# Designing an antibody Fv against nitrogen regulatory protein P-II

The starting design is an antibody Fv that sits against a helix of nitrogen regulatory protein P-II and the loop that follows it. Every structure and binding effect described here is a computed prediction, not a measurement.

Target: MRMITAIIRPHKYDELRDALVALGIEGITKTQVAGFGRQRGQTEIYRGREYEVTDVPKLRIDVAVPSGMVDKALAEIEKVTHTGKIGDGKIFVTPLERVIRIRTGEQNENALD

Starting design: VH: QVQLKESGPGLVAPSQSLSITCTVSGFPLDTQPYNWVRQPPGKGLEWLGMIQTDGRTAYNSALKSRLSISKDNSKSQVFLKMNSLHTDDTARYYCARKYLSGLEYWGQGTTLTVSS VL: DIQMTQSPASLSASVGETVTITCRASGNVYNTVAWYQQKQGKSPQLLVYYNTVLADGVPSRFSGSGSGTQYSLKINSLQPEDFGSYYCQHTLSTPYTFGGGTKLEIK

The predicted pose of the binder on its target:
């Protein structure tokens, strides 16, 4: 069981959601976030130096997937969200120790189907 | 449709340099990494190096001192240079576009023969 | 650098048989494994990437599996067009090394 967290360009969300649903992944959590990195928002000059001071809007997408789906989910997320330009974001994969479906009490991979 | 075509000198004497051009059509160069791979006659594939979308490069550790990869995005061309050629460098040389975790599109390759 | 050790180096099988080719990585490659088919006189073609994901147009009789340091390509119900050479590759980090190859010959 893995949690896949993708930090993506906001305009890629609709396409990503549809691709994940087509794979059978329907439990998608979306969080609005701001990113600071190599993709400049604005540039300010202070005492003759250039500074990056503005965060860039991004979306955080969290999906919990069975271990057997991880490869396919990663491939599809990259495929949909890739532009090749700075600011495409990152995908993080973390192990999940326990998953519990609140409504039924189903455990682990049975809670992900 | 993406197409890759390698062009090179065909035959080169030992100790000279190789220059091979990969011409890419149907896709901008600045959106994907490009790789160079060679295959000696009757042998397996050997990864030579790559160039990232931002121009950073990485090379085969055994060949690093002799390799240089560059590109010209405006001409849609990727370049491989190899110095101090040996007869062991006789091979078919491929360029390939990396997409996700694989080399998705390959050129037909160009044969280099290094002969004294 | 991570090395890929591919076996067997050659394999003979009949049409309709199932064959398995294996690759052992010298370190964990986190399923960033690709498999290629190369027919005589042709460029390699991508079959599988991300260990288990079939490239577009690849028949479902091909499948990749494995984790950690051990990976396999399986060809179910071998067809005459499957004759050729097969290579694994990892793409975790440069250098993106290939396995030594497997020549698949049909009896």
């Amino acid at each position: 069981m893995r949690m896949i967290t993708a930090i993506i360009r906001p305009h890629k969300y609709d396409e990503l959601r549809d691709a994940l649903v087509a794979l059978g992944i329907e439990g998608i959590t979306k969080t609005q976030v701001a990113g600071f990195g190599r993709q400049r928002g604005q540039t300010e000059i202070y005492r003759g130096r250039e500074y990056e001071v503005t965060d860039v809007p991004k979306l955080r997408i969290d999906v919990a997937v069975p271990s057997g789906m991880v490869d396919k989910a990663l491939a599809e997320i990259e495929k949909v969200t890739h532009t090749g330009k700075i600011g495409d974001g990152k995908i993080f994969v973390t192990p999940l120790e326990r998953v519990i479906r609140i409504r039924t009490g189903e455990q682990n991979e049975n809670a992900l189907d | 449709q993406v197409q890759l075509k390698e062009s090179g000198p065909g035959l080169v004497a030992p100790s000279q340099s190789l220059s091979i051009t990969c011409t890419v059509s149907g896709f901008p160069l600045d959106t994907q990494p490009y790789n160079w791979v060679r295959q000696p006659p009757g042998k397996g594939l050997e990864w030579l190096g790559m160039i990232q979308t931002d121009g950073r490069t990485a090379y085969n550790s055994a060949l690093k001192s002799r390799l240089s990869i560059s590109k010209d995005n405006s001409k849609s061309q990727v370049f491989l240079k190899m110095n101090s050629l040996h007869t062991d460098d006789t091979a078919r040389y491929y360029c390939a576009r990396k997409y996700l975790s694989g080399l998705e599109y390959w050129g037909q390759g160009t044969t280099l023969t290094v002969s004294s | 650098d991570i090395q890929m050790t591919q076996s067997p180096a050659s394999l003979s099988a009949s049409v309709g048989e199932t064959v398995t080719i294996t690759c052992r990585a010298s370190g964990n490659v986190y399923n960033t494994v690709a498999w290629y088919q190369q027919k005589q006189g042709k460029s390699p073609q991508l079959l599988v990437y991300y260990n288990t994901v079939l490239a577009d147009g690849v028949p479902s009789r091909f499948s990749g599996s494995g984790s950690g340091t051990q990976y396999s390509l399986k060809i179910n119900s071998l067809q005459p067009e499957d004759f050729g050479s097969y290579y694994c590759q990892h793409t975790l980090s440069t250098p993106y090394t290939f396995g030594g190859g497997t020549k698949l010959e049909i009896k």

Numbering runs sequentially along each chain. On the target helix, light-chain N31, N51 and T52 hydrogen-bond to D71, while light-chain Y50 and V53 and heavy-chain L100 cover the surface around A75. On the target loop, heavy-chain T31 and Q32 hydrogen-bond to H82, and heavy-chain D30 forms a salt bridge with K85. Each trial modifies the current lead, initially this design.

## Trial 1: light-chain T52I

Light-chain T52, in CDR-L2, hydrogen-bonds to target D71. With isoleucine here, the modelled interaction gets much weaker, and the Fv cannot be placed reliably. Isoleucine has no hydroxyl, so it probably leaves the carboxylate facing a nonpolar group.

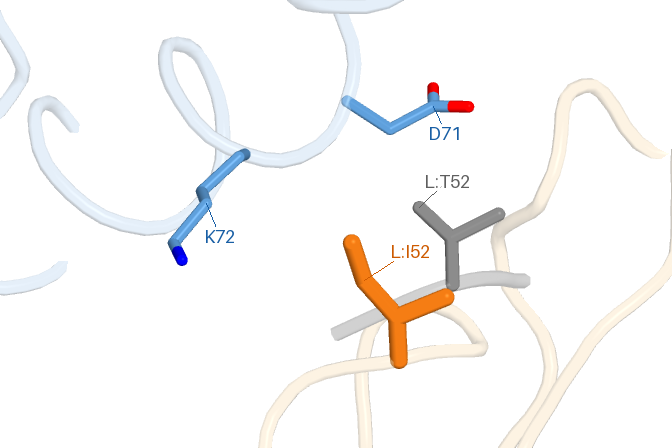
Light-chain T52I beside target D71 and K72, with the old side chain gray, the new one orange and target residues blue. In every panel, a dashed line is a polar contact in that particular model; a bond that most other predictions lack is treated as absent in the text.

## Trial 2: heavy-chain Q32E and T53N

Heavy-chain Q32, in CDR-H1, hydrogen-bonds to and packs against target H82, while T53, in CDR-H2, only grazes target G84. The pair strengthens the modelled interaction and becomes the current lead. E32 keeps both kinds of contact, and N53 hydrogen-bonds to the G84 backbone. A carboxylate can suit histidine and an amide can suit exposed backbone, so either substitution may help.

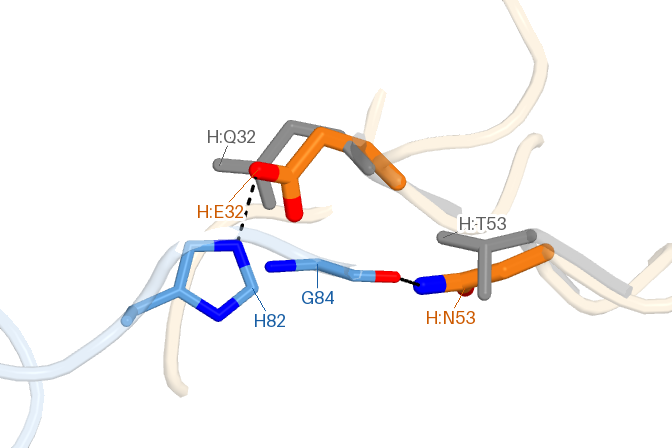
Heavy-chain Q32E and T53N with target H82 and G84.

## Trial 3: heavy-chain Q52W

Heavy-chain Q52, in CDR-H2, has no lasting contact with the target. Tryptophan leaves the modelled interaction essentially unchanged and is not kept. It finds no steady partner either, suggesting that the extra bulk lies outside the interface.

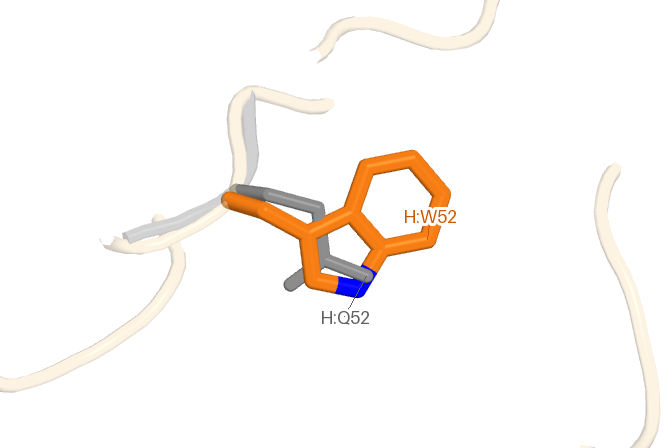
Heavy-chain Q52W, with no target residue near enough to draw.

## Trial 4: heavy-chain P28S and N53T

Heavy-chain P28, in CDR-H1, makes no consistent target contact, whereas N53 bonds to the backbone of target G84. The modelled interaction gets weaker. Neither new residue holds on to the target. The lost backbone bond is a plausible cause, though removing proline could also loosen CDR-H1.

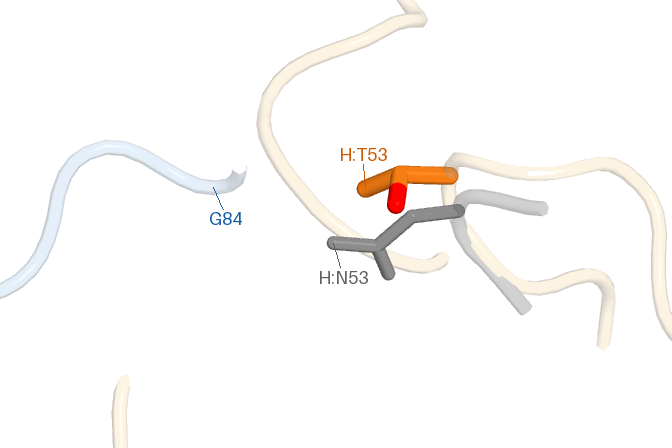
Heavy-chain N53T beside target G84.

## Trial 5: light-chain Y50F

Light-chain Y50, in CDR-L2, rests on target A75 and hydrogen-bonds to target E78. Phenylalanine makes the modelled interaction far weaker, with no dependable pose. Only the hydroxyl is removed, so perhaps a ring this long needs a polar tip beside the glutamate.

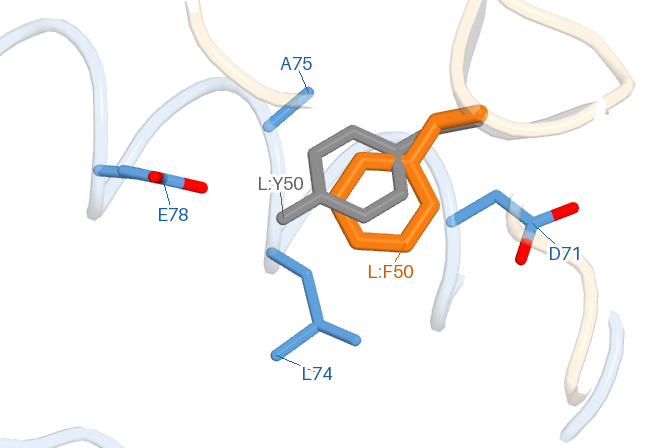
Light-chain Y50F laid onto the earlier design's pose, with target D71, L74, A75 and E78.

## Trial 6: heavy-chain L100R and light-chain Y50F

In the current lead, heavy-chain L100 of CDR-H3 packs against target E78 and K79, and light-chain Y50 contacts target A75 and E78. The modelled interaction weakens sharply, and the pose is uncertain. Y50F does this alone, so we learn little about arginine beyond its failure to compensate.

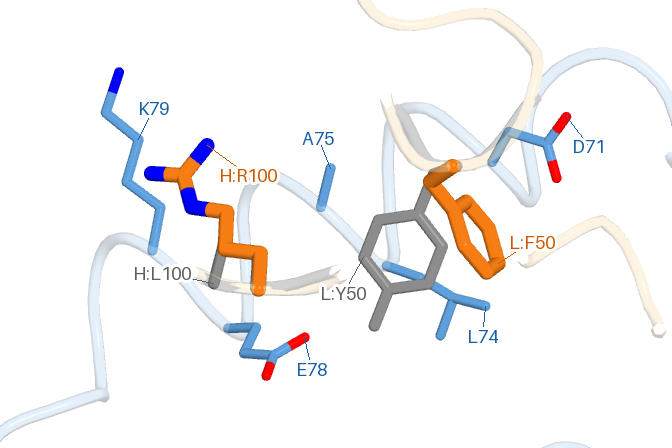
Heavy-chain L100R and light-chain Y50F laid onto the earlier design's pose, with target D71, L74, A75, E78 and K79.

## Trial 7: heavy-chain D30S and L100K

Heavy-chain D30, in CDR-H1, pairs with target K85, and L100 lies against target E78 and K79. Together the substitutions give a much weaker modelled interaction and no trustworthy placement. Serine cannot form a salt bridge, and lysine may be repelled by K79, but their effects cannot be separated.

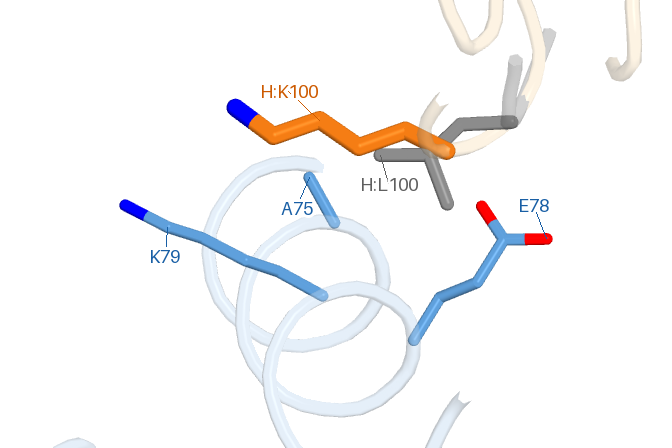
Heavy-chain L100K with target A75, E78 and K79.

## Trial 8: light-chain V53T

Light-chain V53, in CDR-L2, packs against target D71, K72 and A75. With threonine, the modelled interaction gets far weaker and the pose becomes unreliable. The two side chains have nearly the same shape, which points to polarity: a hydroxyl probably sits poorly against alanine and the hydrocarbon stem of lysine.

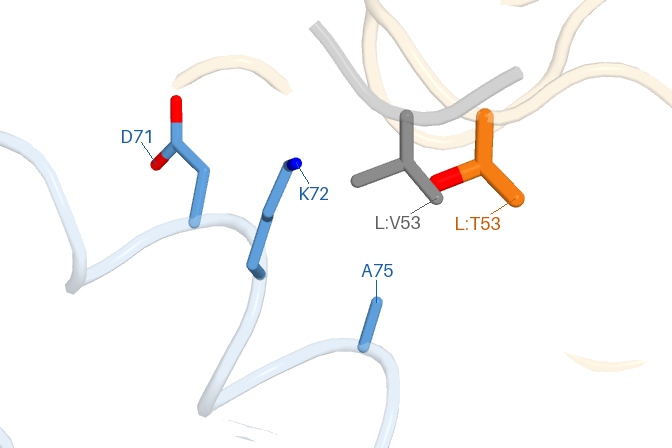
Light-chain V53T with target D71, K72 and A75.

## Trial 9: heavy-chain D54G and light-chain D56N

Neither heavy-chain D54, in CDR-H2, nor light-chain D56, in CDR-L2, touches the target consistently. The modelled interaction becomes much weaker, without a credible pose. Direct contacts do not explain this. Altered loop shape or the loss of negative charge may be responsible.

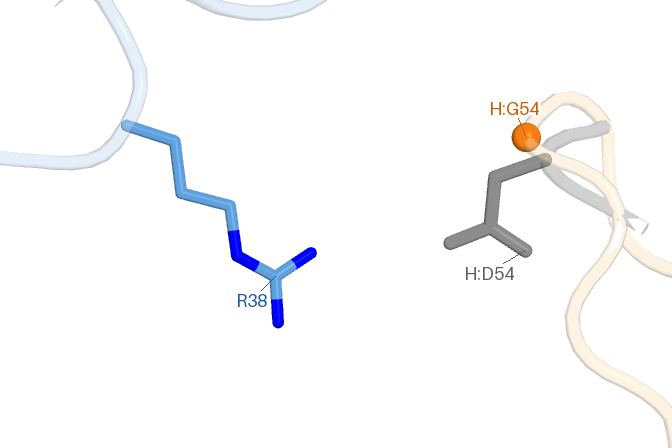
Heavy-chain D54G with target R38.

## Trial 10: heavy-chain E32L and light-chain N51Y

Heavy-chain E32 bonds to and packs against target H82, and light-chain N51, in CDR-L2, bonds to target D71. A far weaker modelled interaction results, with the Fv's position unresolved. Leucine cannot hydrogen-bond through its side chain, and tyrosine may crowd D71, so both ends of the site could suffer.

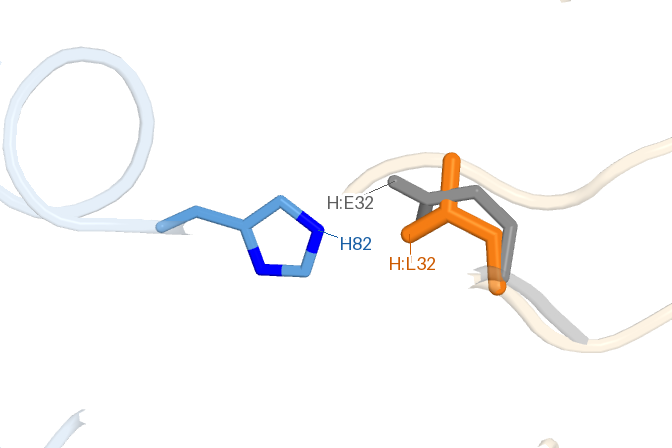
Heavy-chain E32L laid onto the earlier design's pose, beside target H82.

## Trial 11: heavy-chain T31H and light-chain N51K

Heavy-chain T31, in CDR-H1, now only brushes the target loop from H82 to K85, while light-chain N51 bonds to target D71. The pair greatly weakens the modelled interaction, and no clear pose emerges. Lysine complements D71 in charge but may be too long, or histidine may crowd the loop.

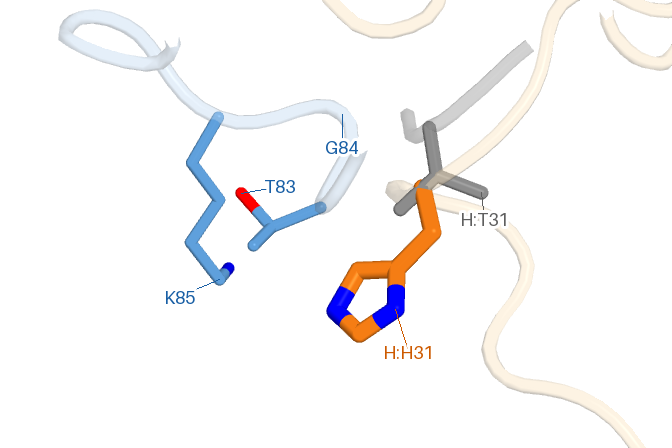
Heavy-chain T31H with target T83, G84 and K85.

## Trial 12: heavy-chain L100F and light-chain Y50E

Heavy-chain L100 packs on target E78 and K79, and light-chain Y50 spans target A75 and E78. The modelled interaction is much weaker, and the placement is doubtful. Glutamate would bring a like charge toward E78, and phenylalanine may not fit the leucine's space. Either could account for the loss.

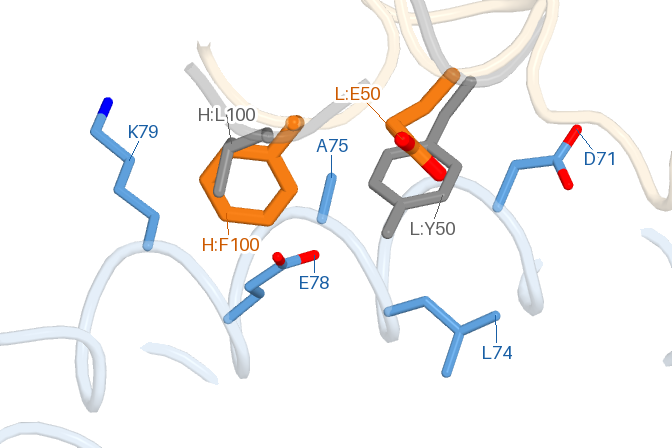
Heavy-chain L100F and light-chain Y50E laid onto the earlier design's pose, with target D71, L74, A75, E78 and K79.

## Trial 13: heavy-chain D30L and light-chain N31Y

Heavy-chain D30 forms the salt bridge to target K85, and light-chain N31, in CDR-L1, bonds to and packs against target D71. These substitutions leave the modelled interaction far weaker, with no settled pose. Tyrosine may disrupt the compact polar cluster around D71, although leucine beside the target loop could also contribute.

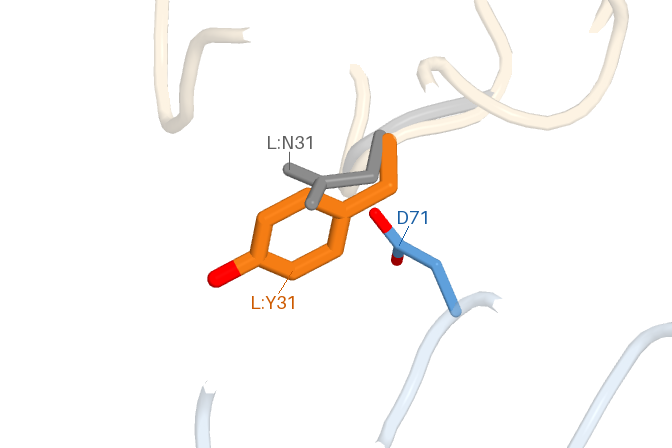
Light-chain N31Y laid onto the earlier design's pose, beside target D71.

## Trial 14: heavy-chain D30E and light-chain T52S

Heavy-chain D30 pairs with target K85, and light-chain T52 bonds to target D71. The modelled interaction gets stronger, and this design becomes the current lead. S52 retains the hydrogen bond, while E30 loses the salt bridge and merely skims target G84. That bridge therefore seems dispensable. Serine may fit more easily without threonine's methyl group, but the contacts do not show which substitution helps.

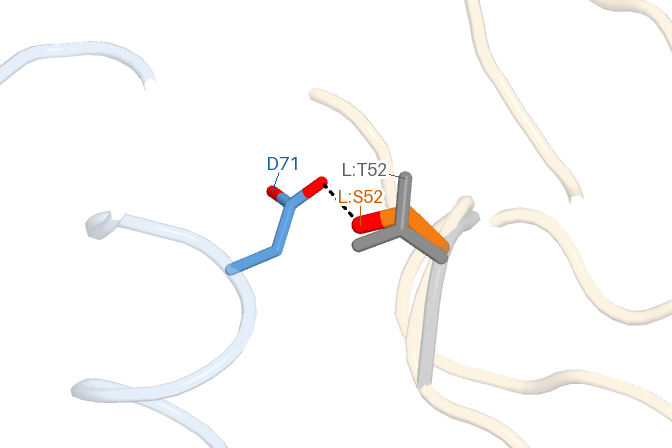
Light-chain T52S beside target D71.

## Trial 15: heavy-chain L100V and light-chain N31I

Heavy-chain L100 lies on target E78 and K79, and light-chain N31 bonds to target D71. The modelled interaction weakens greatly, leaving no convincing pose. Valine may fall short of the helix, and isoleucine offers D71 no side-chain hydrogen bond.

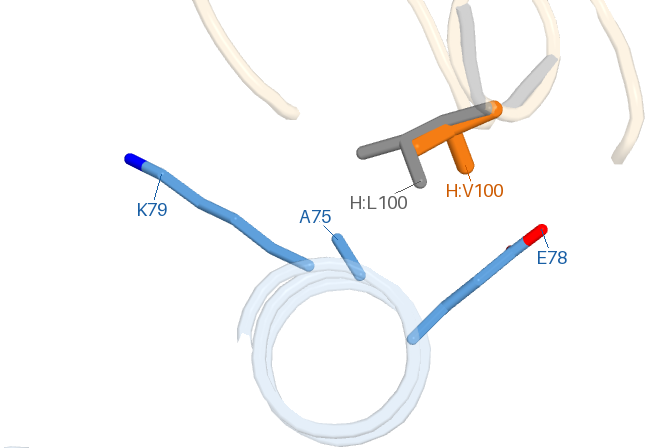
Heavy-chain L100V laid onto the earlier design's pose, with target A75, E78 and K79.

## Trial 16: heavy-chain E32D and light-chain Y50L

Heavy-chain E32 bonds to and packs on target H82, while light-chain Y50 covers target A75 and bonds to E78. The modelled interaction stays about the same, so the current lead stands.

Heavy-chain D32 keeps the hydrogen bond but not the packing. Light-chain L50 packs on target L74 and A75, and light-chain N31 stops packing on D71. Meanwhile, heavy-chain Y99 and L100 settle against H82, and heavy-chain S101 bonds to E78. CDR-H3 seems to take over the lost contacts, which may explain why leucine is tolerated here when phenylalanine was not.

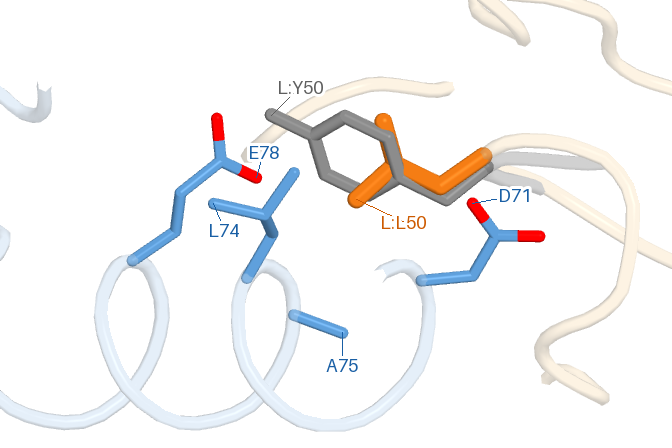
Light-chain Y50L with target D71, L74, A75 and E78.

## Trial 17: heavy-chain T31S and light-chain S52T

Heavy-chain T31 lightly touches target H82 through K85, and light-chain S52 bonds to target D71. The result is a weaker modelled interaction. T52 still makes the bond, and S31 brushes the same loop except for K85. These small differences explain little. The outcome fits a preference for serine at light-chain 52, though T31S could be responsible.

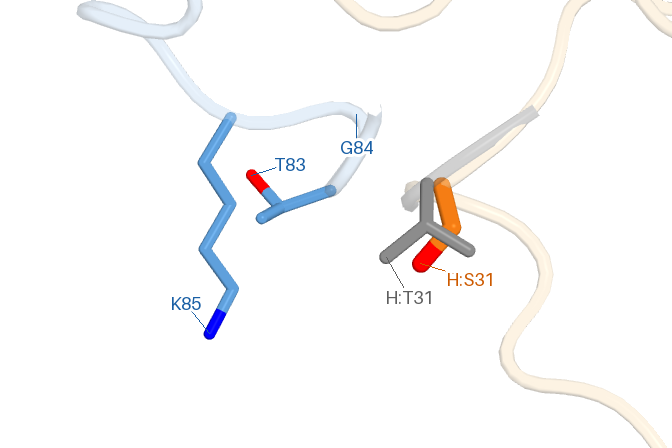
Heavy-chain T31S with target T83, G84 and K85.

## Trial 18: light-chain Y49V

Light-chain Y49, a framework residue just before CDR-L2, packs on target A75. Valine makes the modelled interaction stronger and is carried forward. V49 has no steady target contact, but neighbouring Y50 gains packing against target E78, while heavy-chain L100 loses its packing on K79. Removing the ring probably lets these neighbours settle better on the helix.

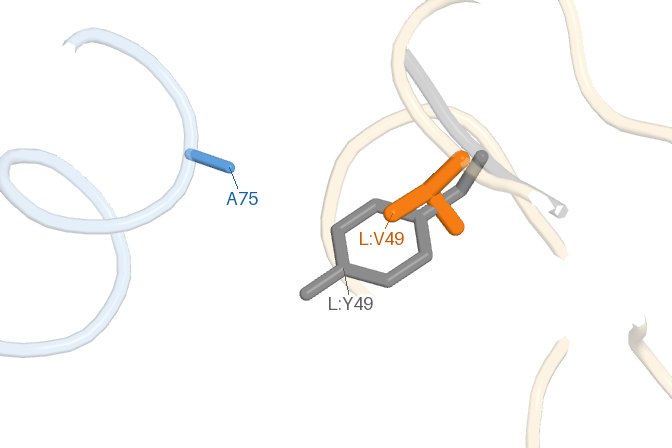
Light-chain Y49V beside target A75.

## What this target wants from a binder

The best design combines heavy-chain D30E, Q32E and T53N with light-chain Y49V and T52S. Its modelled interaction is far stronger than the starting design's, although the predicted interface is only moderately confident.

Final design: VH: QVQLKESGPGLVAPSQSLSITCTVSGFPLETEPYNWVRQPPGKGLEWLGMIQNDGRTAYNSALKSRLSISKDNSKSQVFLKMNSLHTDDTARYYCARKYLSGLEYWGQGTTLTVSS VL: DIQMTQSPASLSASVGETVTITCRASGNVYNTVAWYQQKQGKSPQLLVVYNSVLADGVPSRFSGSGSGTQYSLKINSLQPEDFGSYYCQHTLSTPYTFGGGTKLEIK

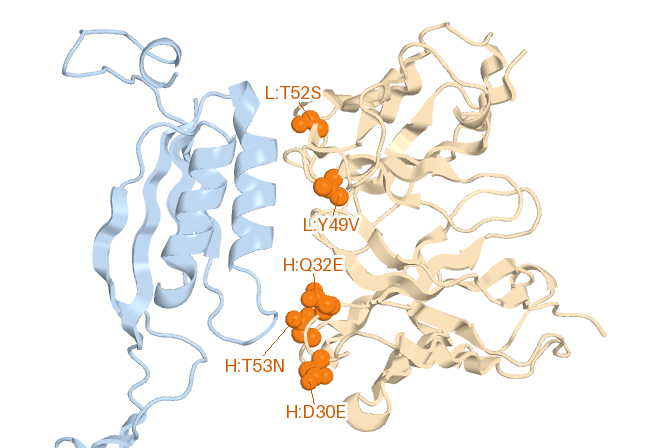
The final complex, with the target pale blue, the binder pale orange and side chains that differ from the start shown as orange spheres.

Around target D71, the predictions favor compact hydrogen-bond donors: asparagine at light-chain 31 and 51, and a hydroxyl at 52, possibly best as serine. Around target A75 and E78, they favor nonpolar packing from light-chain V53 and heavy-chain L100, with light-chain Y50 both packing and hydrogen-bonding. Leucine can stand in at 50, at least alongside heavy-chain E32D, and valine is preferred to tyrosine at light-chain 49.

On the target loop, the favored designs have an acidic residue at heavy-chain 32 for H82 and asparagine at heavy-chain 53 for the G84 backbone. Heavy-chain T31 adds a backbone hydrogen bond to H82. The salt bridge to target K85 appears optional, and heavy-chain R56 remains close to the like charge of target R38, an untested possible liability.

The clearest substitutions to avoid are light-chain T52I, Y50F and V53T, each of which greatly weakens the modelled interaction alone. The predictions also disfavor bulky or nonpolar replacements for the asparagines at D71, replacing heavy-chain L100, and removing heavy-chain D54 together with light-chain D56, though that evidence comes only from paired substitutions.